# Substitutions in a minibinder against UPF0122 protein DXB92_02580

The target is UPF0122 protein DXB92_02580 from Ruminococcus.

Target sequence: MSKDLRFAMLLDCYGEFLTPHQYRLTELYYCADLSLSEIAEIVGITRQGVRDGIKRGEQILQEMEDKLQFAARFNALRENYSAIASTLQSIQTQTADQPQVQTACREAMEAVHHGLELL

Starting binder: MNEDEDLRIIREKLGPEKFDHLMSFFRRRRRHRHFSRRSYRKALFLLAQATPKELQIVIDFVEKND

Co-folded model of the target and the binder:
Amino acid sequence: MSKDLRFAMLLDCYGEFLTPHQYRLTELYYCADLSLSEIAEIVGITRQGVRDGIKRGEQILQEMEDKLQFAARFNALRENYSAIASTLQSIQTQTADQPQVQTACREAMEAVHHGLELL
Amino acid sequence: MNEDEDLRIIREKLGPEKFDHLMSFFRRRRRHRHFSRRSYRKALFLLAQATPKELQIVIDFVEKND
Repeated sequence: MSKDLRFAMLLDCYGEFLTPHQYRLTELYYCADLSLSEIAEIVGITRQGVRDGIKRGEQILQEMEDKLQFAARFNALRENYSAIASTLQSIQTQTADQPQVQTACREAMEAVHHGLELL
Repeated sequence: MNEDEDLRIIREKLGPEKFDHLMSFFRRRRRHRHFSRRSYRKALFLLAQATPKELQIVIDFVEKND
């Protein structure tokens, strides 16, 4: 079965709340995309120990998201910025011969880009 | 970019005692692992935007797991 990559996003939001051990195992599994066996070899513990540590990390990540919804809100903001960028590009395409509109769209795109970099 | 401003906002919302506890919690957990500057920065950004209720949820977690 493939990995639930939602946990990579949850780790990005809530990694600071995991213990160093939980963080290391969960990061190796979801971000470095290593197998349980590869992680076990690197860390020097059993494959079951790796699986148990990742499970504990996943539980914390899910509990925090259930209560705070930070990842969902972060994604909603990203989607809104992307939709704004698409609309601006459409306006630019339809107004190629209007330099003042082109300039306004470029300035708005810079603001959208800046907002996305903060996310 | 505005990490210092985010920290100031979080401190104002929590007060110095809870803020110090939260920062000590983050510092201790970061000491022994691969560290993502981007992840830390994102956490601060989200905490600065958090409501008092959401910040209390975070503080409750810190107190339970410290």

All structures here are computer models, and all binding effects are predicted from them rather than measured.

## Helices 3 and 4

Does F45R with E54Q impair binding to the target? No, predicted binding improves, and this variant becomes the working design. On binder helix 3, F45 rests against target L119, whereas R45 hydrogen-bonds to the backbone of target L118. On helix 4, Q54 gives up the glutamate's salt bridge with target R73 but adds a hydrogen bond to the backbone of target L68. Both new side chains can donate to backbone carbonyls, which may explain the gain, though neither can be credited alone.

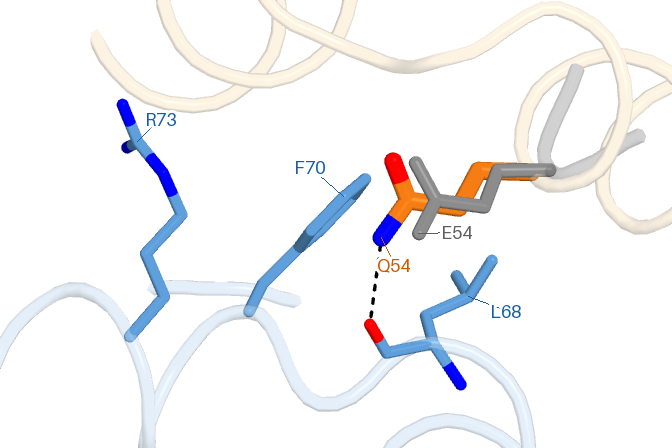
Binder E54Q beside target L68, F70 and R73, with the old side chain gray, the new one orange and target residues blue. These views use one predicted model apiece and draw its polar contacts as dashes; the text counts only contacts that most of the models share.

Should D6Y with Q54D be considered a gain-of-binding variant? No, it is predicted to lose binding and is set aside. Binder position 6, on helix 1, makes no lasting contact in either form. D54 restores the salt bridge with target R73 but loses the hydrogen bond to the target's L68 backbone, suggesting that the bond is worth more here than the charge pair.

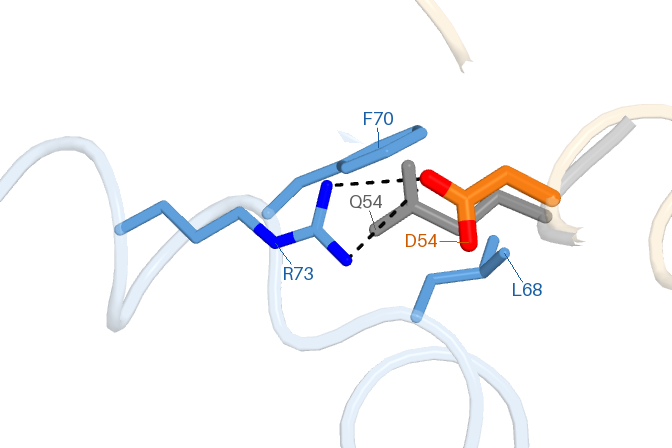
Binder Q54D beside target L68, F70 and R73.

## Helix 2 and the adjoining loop

Is F35H affinity-enhancing, affinity-reducing or affinity-neutral? Affinity-neutral in the prediction, so the working design keeps F35. This loop residue lies against target E16, P20 and Y23. Histidine loses the P20 contact but hydrogen-bonds to the target backbone at G15 and L18, apparently an even trade.

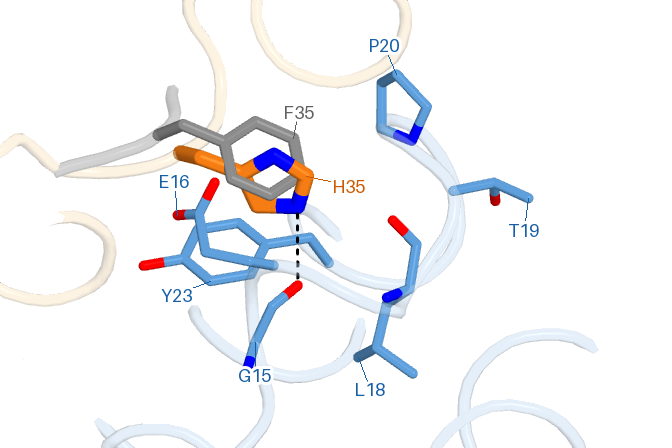
Binder F35H among target G15, E16, L18, P20 and Y23.

Does R29E with R45W bind less or more avidly than the working design? Far less avidly, as modelled. R29, on binder helix 2, hydrogen-bonds to the backbone of target F17 and L18, while glutamate cannot donate such bonds and only grazes target P20. W45 exchanges the bond to target L118 for contact with L77. Both arginines lose their backbone partners in this round, so the blame cannot be divided.

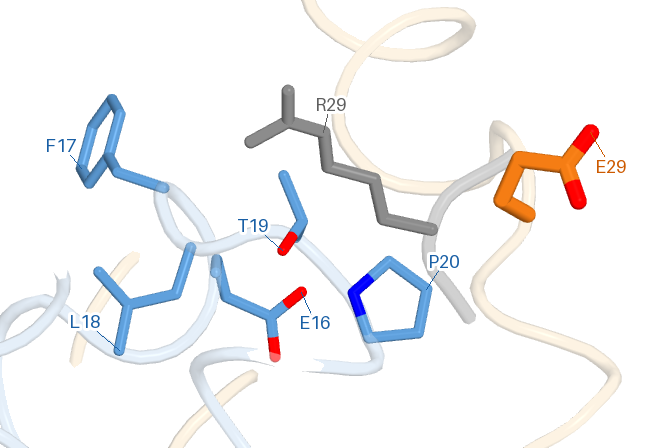
Binder R29E beside target F17, L18, T19 and P20.

Does R29L alone impair binding? Yes, predicted binding is impaired. Leucine touches target F17 and T19, but its hydrocarbon side chain forms no hydrogen bonds. Because this round isolates position 29, it suggests that nonpolar contact cannot replace arginine's hold on the target backbone.

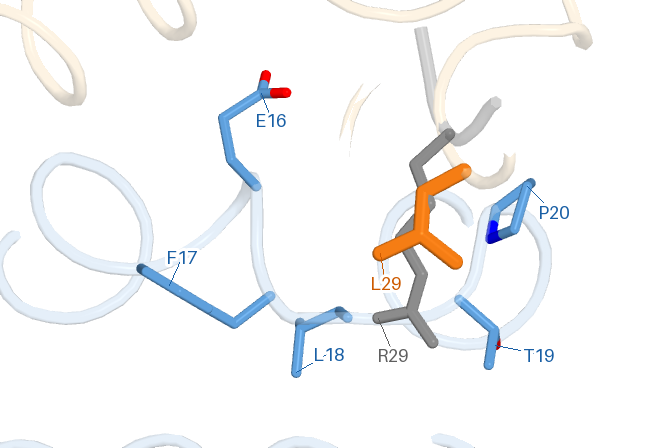
Binder R29L with the target stretch from E16 to P20.

Does R29F with Q54A count as a gain-of-binding variant? No, the computed loss of binding is large. F29 leans on target T19 and P20, and A54 meets target F70, but the backbone hydrogen bonds from both positions disappear. Binder A50 also loses touch with target F70. Removing hydrogen-bond donors at two separate sites plausibly accounts for the size of the drop.

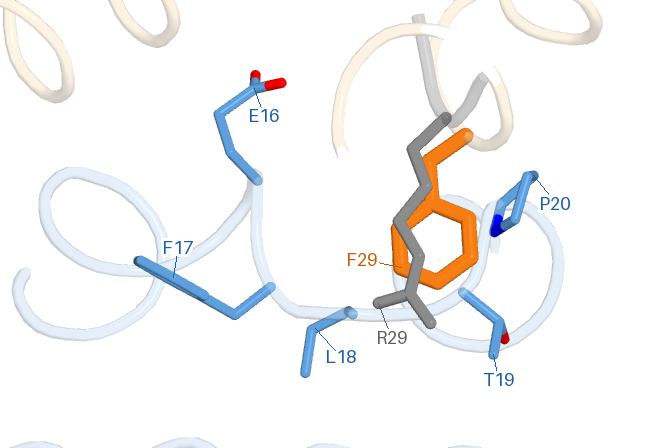
Binder R29F near target F17, L18, T19 and P20.

## Around target F17, L68 and F70

How should Q54Y with V58D be categorised: enhancing, reducing or neutral? Strongly affinity-reducing, by prediction. The variant cannot be placed reliably on the target, so its contacts are unknown. In the working design, binder V58 on helix 4 sits against target F17 and L68. A charge between these nonpolar residues is probably costly, although the bulky tyrosine at binder position 54 may contribute.

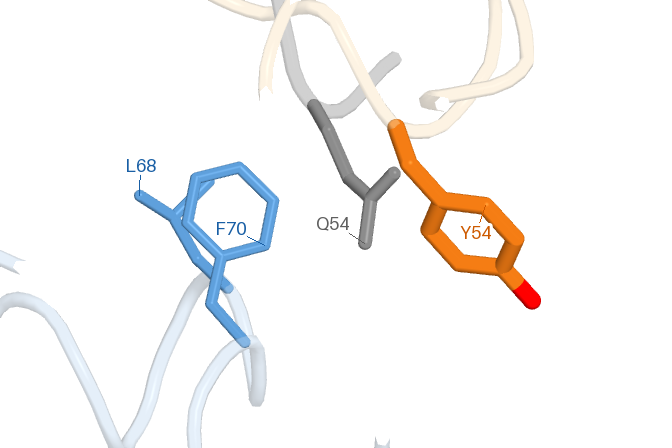
Binder Q54Y, laid onto the earlier design's pose, beside target L68 and F70.

Would F35M with L46I bind more or less avidly than the working design? Less avidly, according to the model. M35 keeps target E16 and Y23 but loses P20, while I46 on helix 3 adds target F74 to the leucine's contacts with C13 and F70. Elsewhere, binder R29 loses its bond to target F17 and binder V58 parts from target L68, but other contacts form, so no single cause stands out.

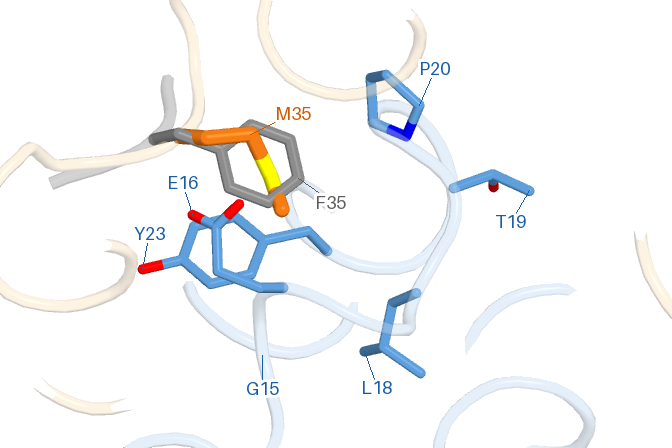
Binder F35M among target E16, P20 and Y23.

Is binding impaired by R29Y with V58L? Yes, severely in the prediction. Y29 lies along target L18, T19 and P20 without arginine's backbone bonds. L58 keeps valine's partners, target F17 and L68, while binder F61 loses target M64. The missing bonds fit the earlier rounds at position 29, but crowding by the larger leucine is also possible.

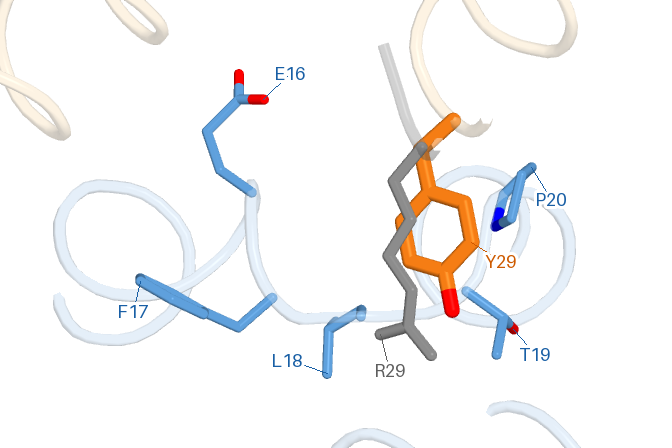
Binder R29Y alongside target L18, T19 and P20.

Should R29A with F61M be called a gain-of-binding variant? No, it is expected to lose binding. Alanine cannot make arginine's hydrogen bonds and only brushes target P20. On helix 4, F61 fits against target F17, I60 and M64, whereas methionine meets E63 and M64. A new salt bridge from binder K64 to target E63 apparently does not make up for these losses.

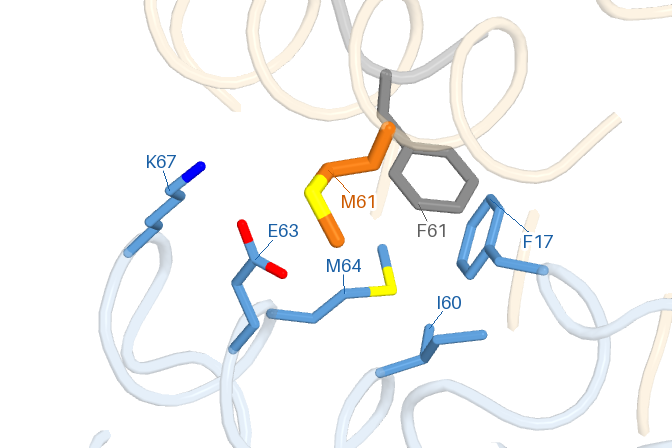
Binder F61M among target F17, I60, E63 and M64.

## Around target D12, C13 and E16

Is F35P with K42L enhancing, reducing or neutral for affinity? Neutral, as computed, and neither substitution is kept. P35 has no lasting target contact. On helix 3, L42 loses lysine's salt bridge with target D12 but touches D12, C13 and F74. Binder R33 and R38 form salt bridges with target E16 and D12 respectively, which may compensate.

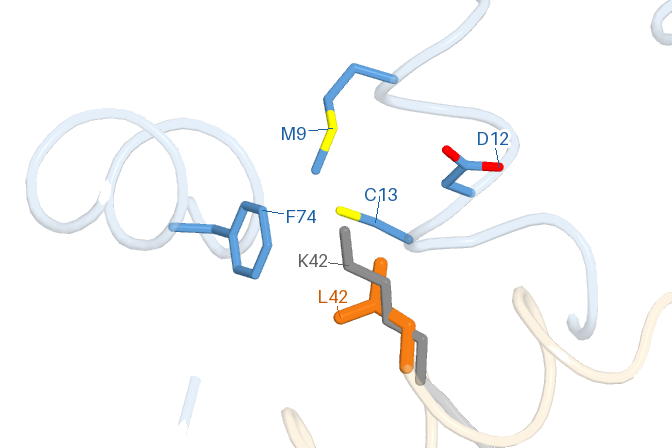
Binder K42L beside target M9, D12, C13 and F74.

Does F26L with V58A hold the target less or more avidly? Far less avidly, the model predicts. Both substitutions shrink nonpolar side chains: L26 on helix 2 no longer reaches target F17, and A58 no longer reaches target L68. Thinner cover over this hydrophobic patch is the likely cost, though the round does not separate the two.

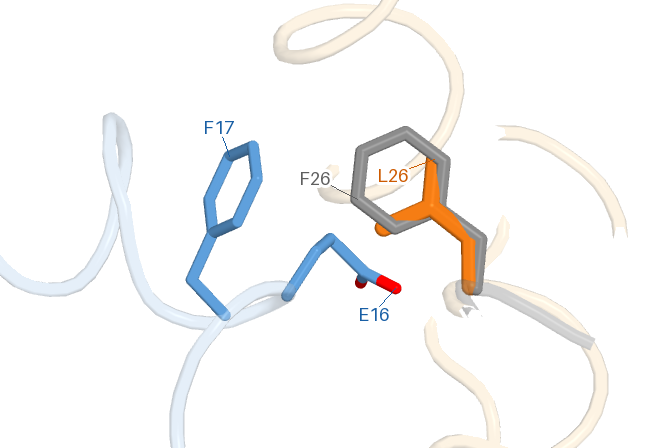
Binder F26L beside target E16 and F17.

Does L46N impair binding? No, it improves predicted binding and joins R45 and Q54 in the working design. On helix 3, leucine touches target C13 and F70, while the polar asparagine keeps only F70. Binder R33 gains contact with target P20, but these changes do not readily explain the improvement.

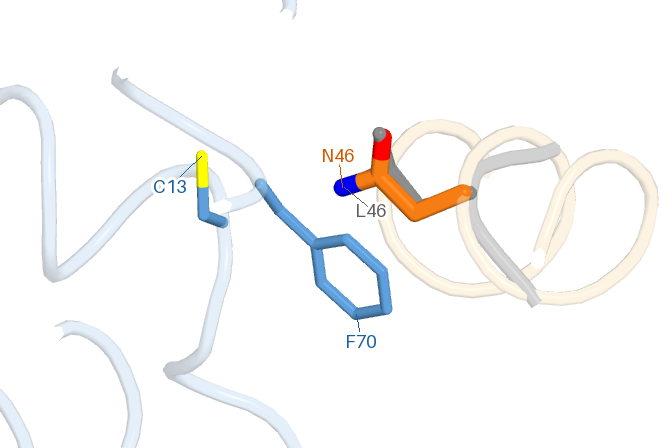
Binder L46N beside target C13 and F70.

## The loop near target P20 and Y23

Is H34N a gain-of-binding variant? No, its predicted effect is neutral, and H34 stays. Histidine and asparagine alike only skim target Y23, so this loop position seems to contribute little. Binder R29 picks up a hydrogen bond to the backbone of target L18, without evident benefit.

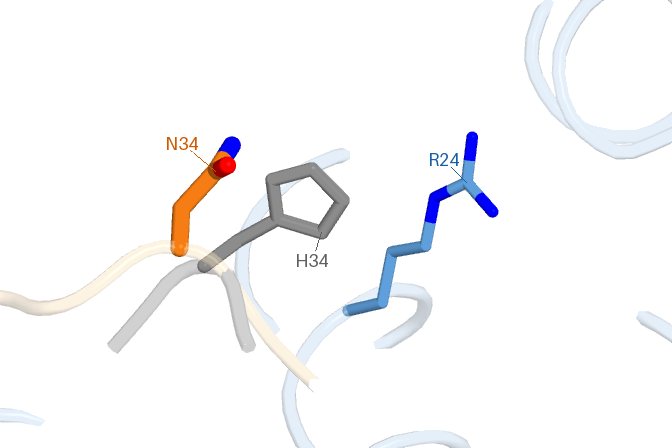
Binder H34N near target R24.

Which category suits R33G with H34N: enhancing, reducing or neutral? Modelled affinity is about the same, so the pair is neutral and is not kept. Glycine gives up most of arginine's contact with target P20, and N34 stays peripheral, while binder S36 gains a hydrogen bond to target Y23. This loop arginine appears much easier to spare than binder R29.

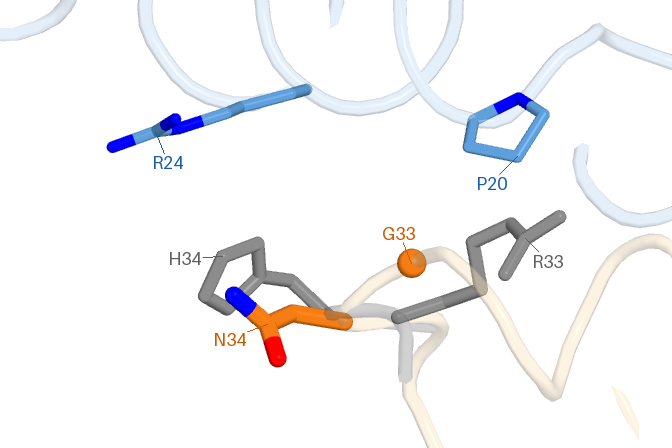
Binder R33G and H34N near target P20 and R24.

## Across the binder's helices

Does R45Y bind less or more avidly than the working design? Less avidly, by prediction. Tyrosine settles against target F74 and lacks arginine's bond to the backbone of target L118. Binder Q49 also loses its hydrogen bond to target R73, and binder A50 its contact with target F70. This single substitution suggests that a long, flexible donor suits the site better than a ring.

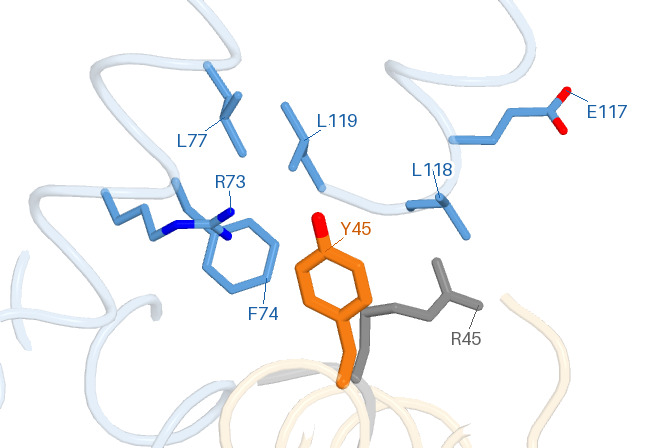
Binder R45Y among target R73, F74, L77, L118 and L119.

Does R30H with I57L impair binding? Yes, computed binding is impaired. On helix 2, R30 forms a salt bridge with target E16, which the shorter, mostly uncharged histidine replaces with a hydrogen bond. On helix 4, L57 keeps isoleucine's contacts with target K67 and L68. The lost charge pair is the more visible explanation, but leucine's different shape may matter too.

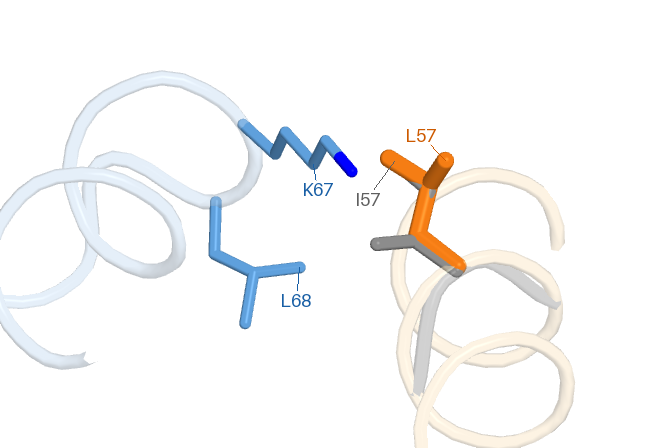
Binder I57L beside target K67 and L68.

Should E12A with A43L be considered a gain-of-binding variant? No, predicted binding is about level, and the working design stands. Binder position 12, on helix 1, has no stable contact either way. On helix 3, L43 keeps alanine's contact with target E16 and extends to F17, but binder F25 loses that same phenylalanine, so one contact may simply replace another.

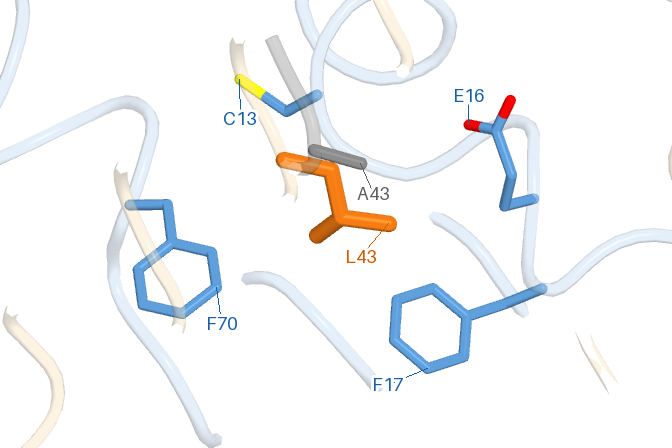
Binder A43L among target C13, E16, F17 and F70.

## What this target wants from a binder

The best design carries F45R, L46N and E54Q, and is predicted to bind far better than the starting binder.

Final sequence: MNEDEDLRIIREKLGPEKFDHLMSFFRRRRRHRHFSRRSYRKALRNLAQATPKQLQIVIDFVEKND

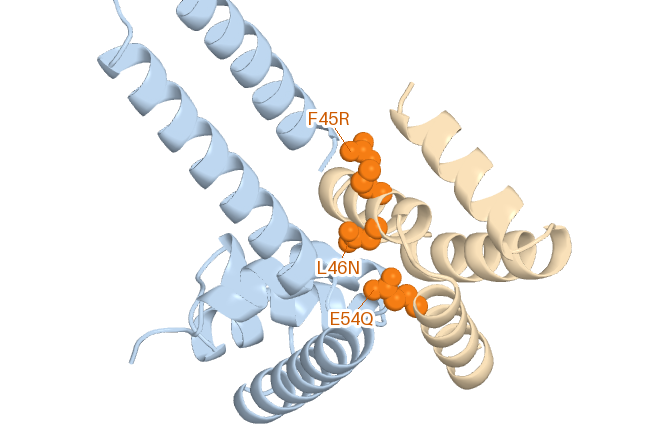
The whole final complex, with the target pale blue, the binder pale orange and the side chains from F45R, L46N and E54Q as orange spheres.

The predictions favor side chains that donate hydrogen bonds to the target backbone: binder R29 to target F17 and sometimes L18, binder R45 to target L118, and binder Q54 to target L68. Single substitutions support both arginines, while the case for Q54 rests on paired ones.

They also favor keeping binder F26, V58 and F61 over the nonpolar patch formed by target F17, I60, M64 and L68, with binder I57 alongside and binder R30 paired with target E16. This evidence also comes from pairs. At binder position 46, asparagine is preferred to leucine for reasons that remain unclear.

The models argue against acidic, aliphatic or aromatic residues at binder position 29, aromatic rings at 45, and shrinking or charging the hydrophobic contact residues. Binder loop positions 33 to 35 tolerate several substitutions, but none of those tried improves predicted binding.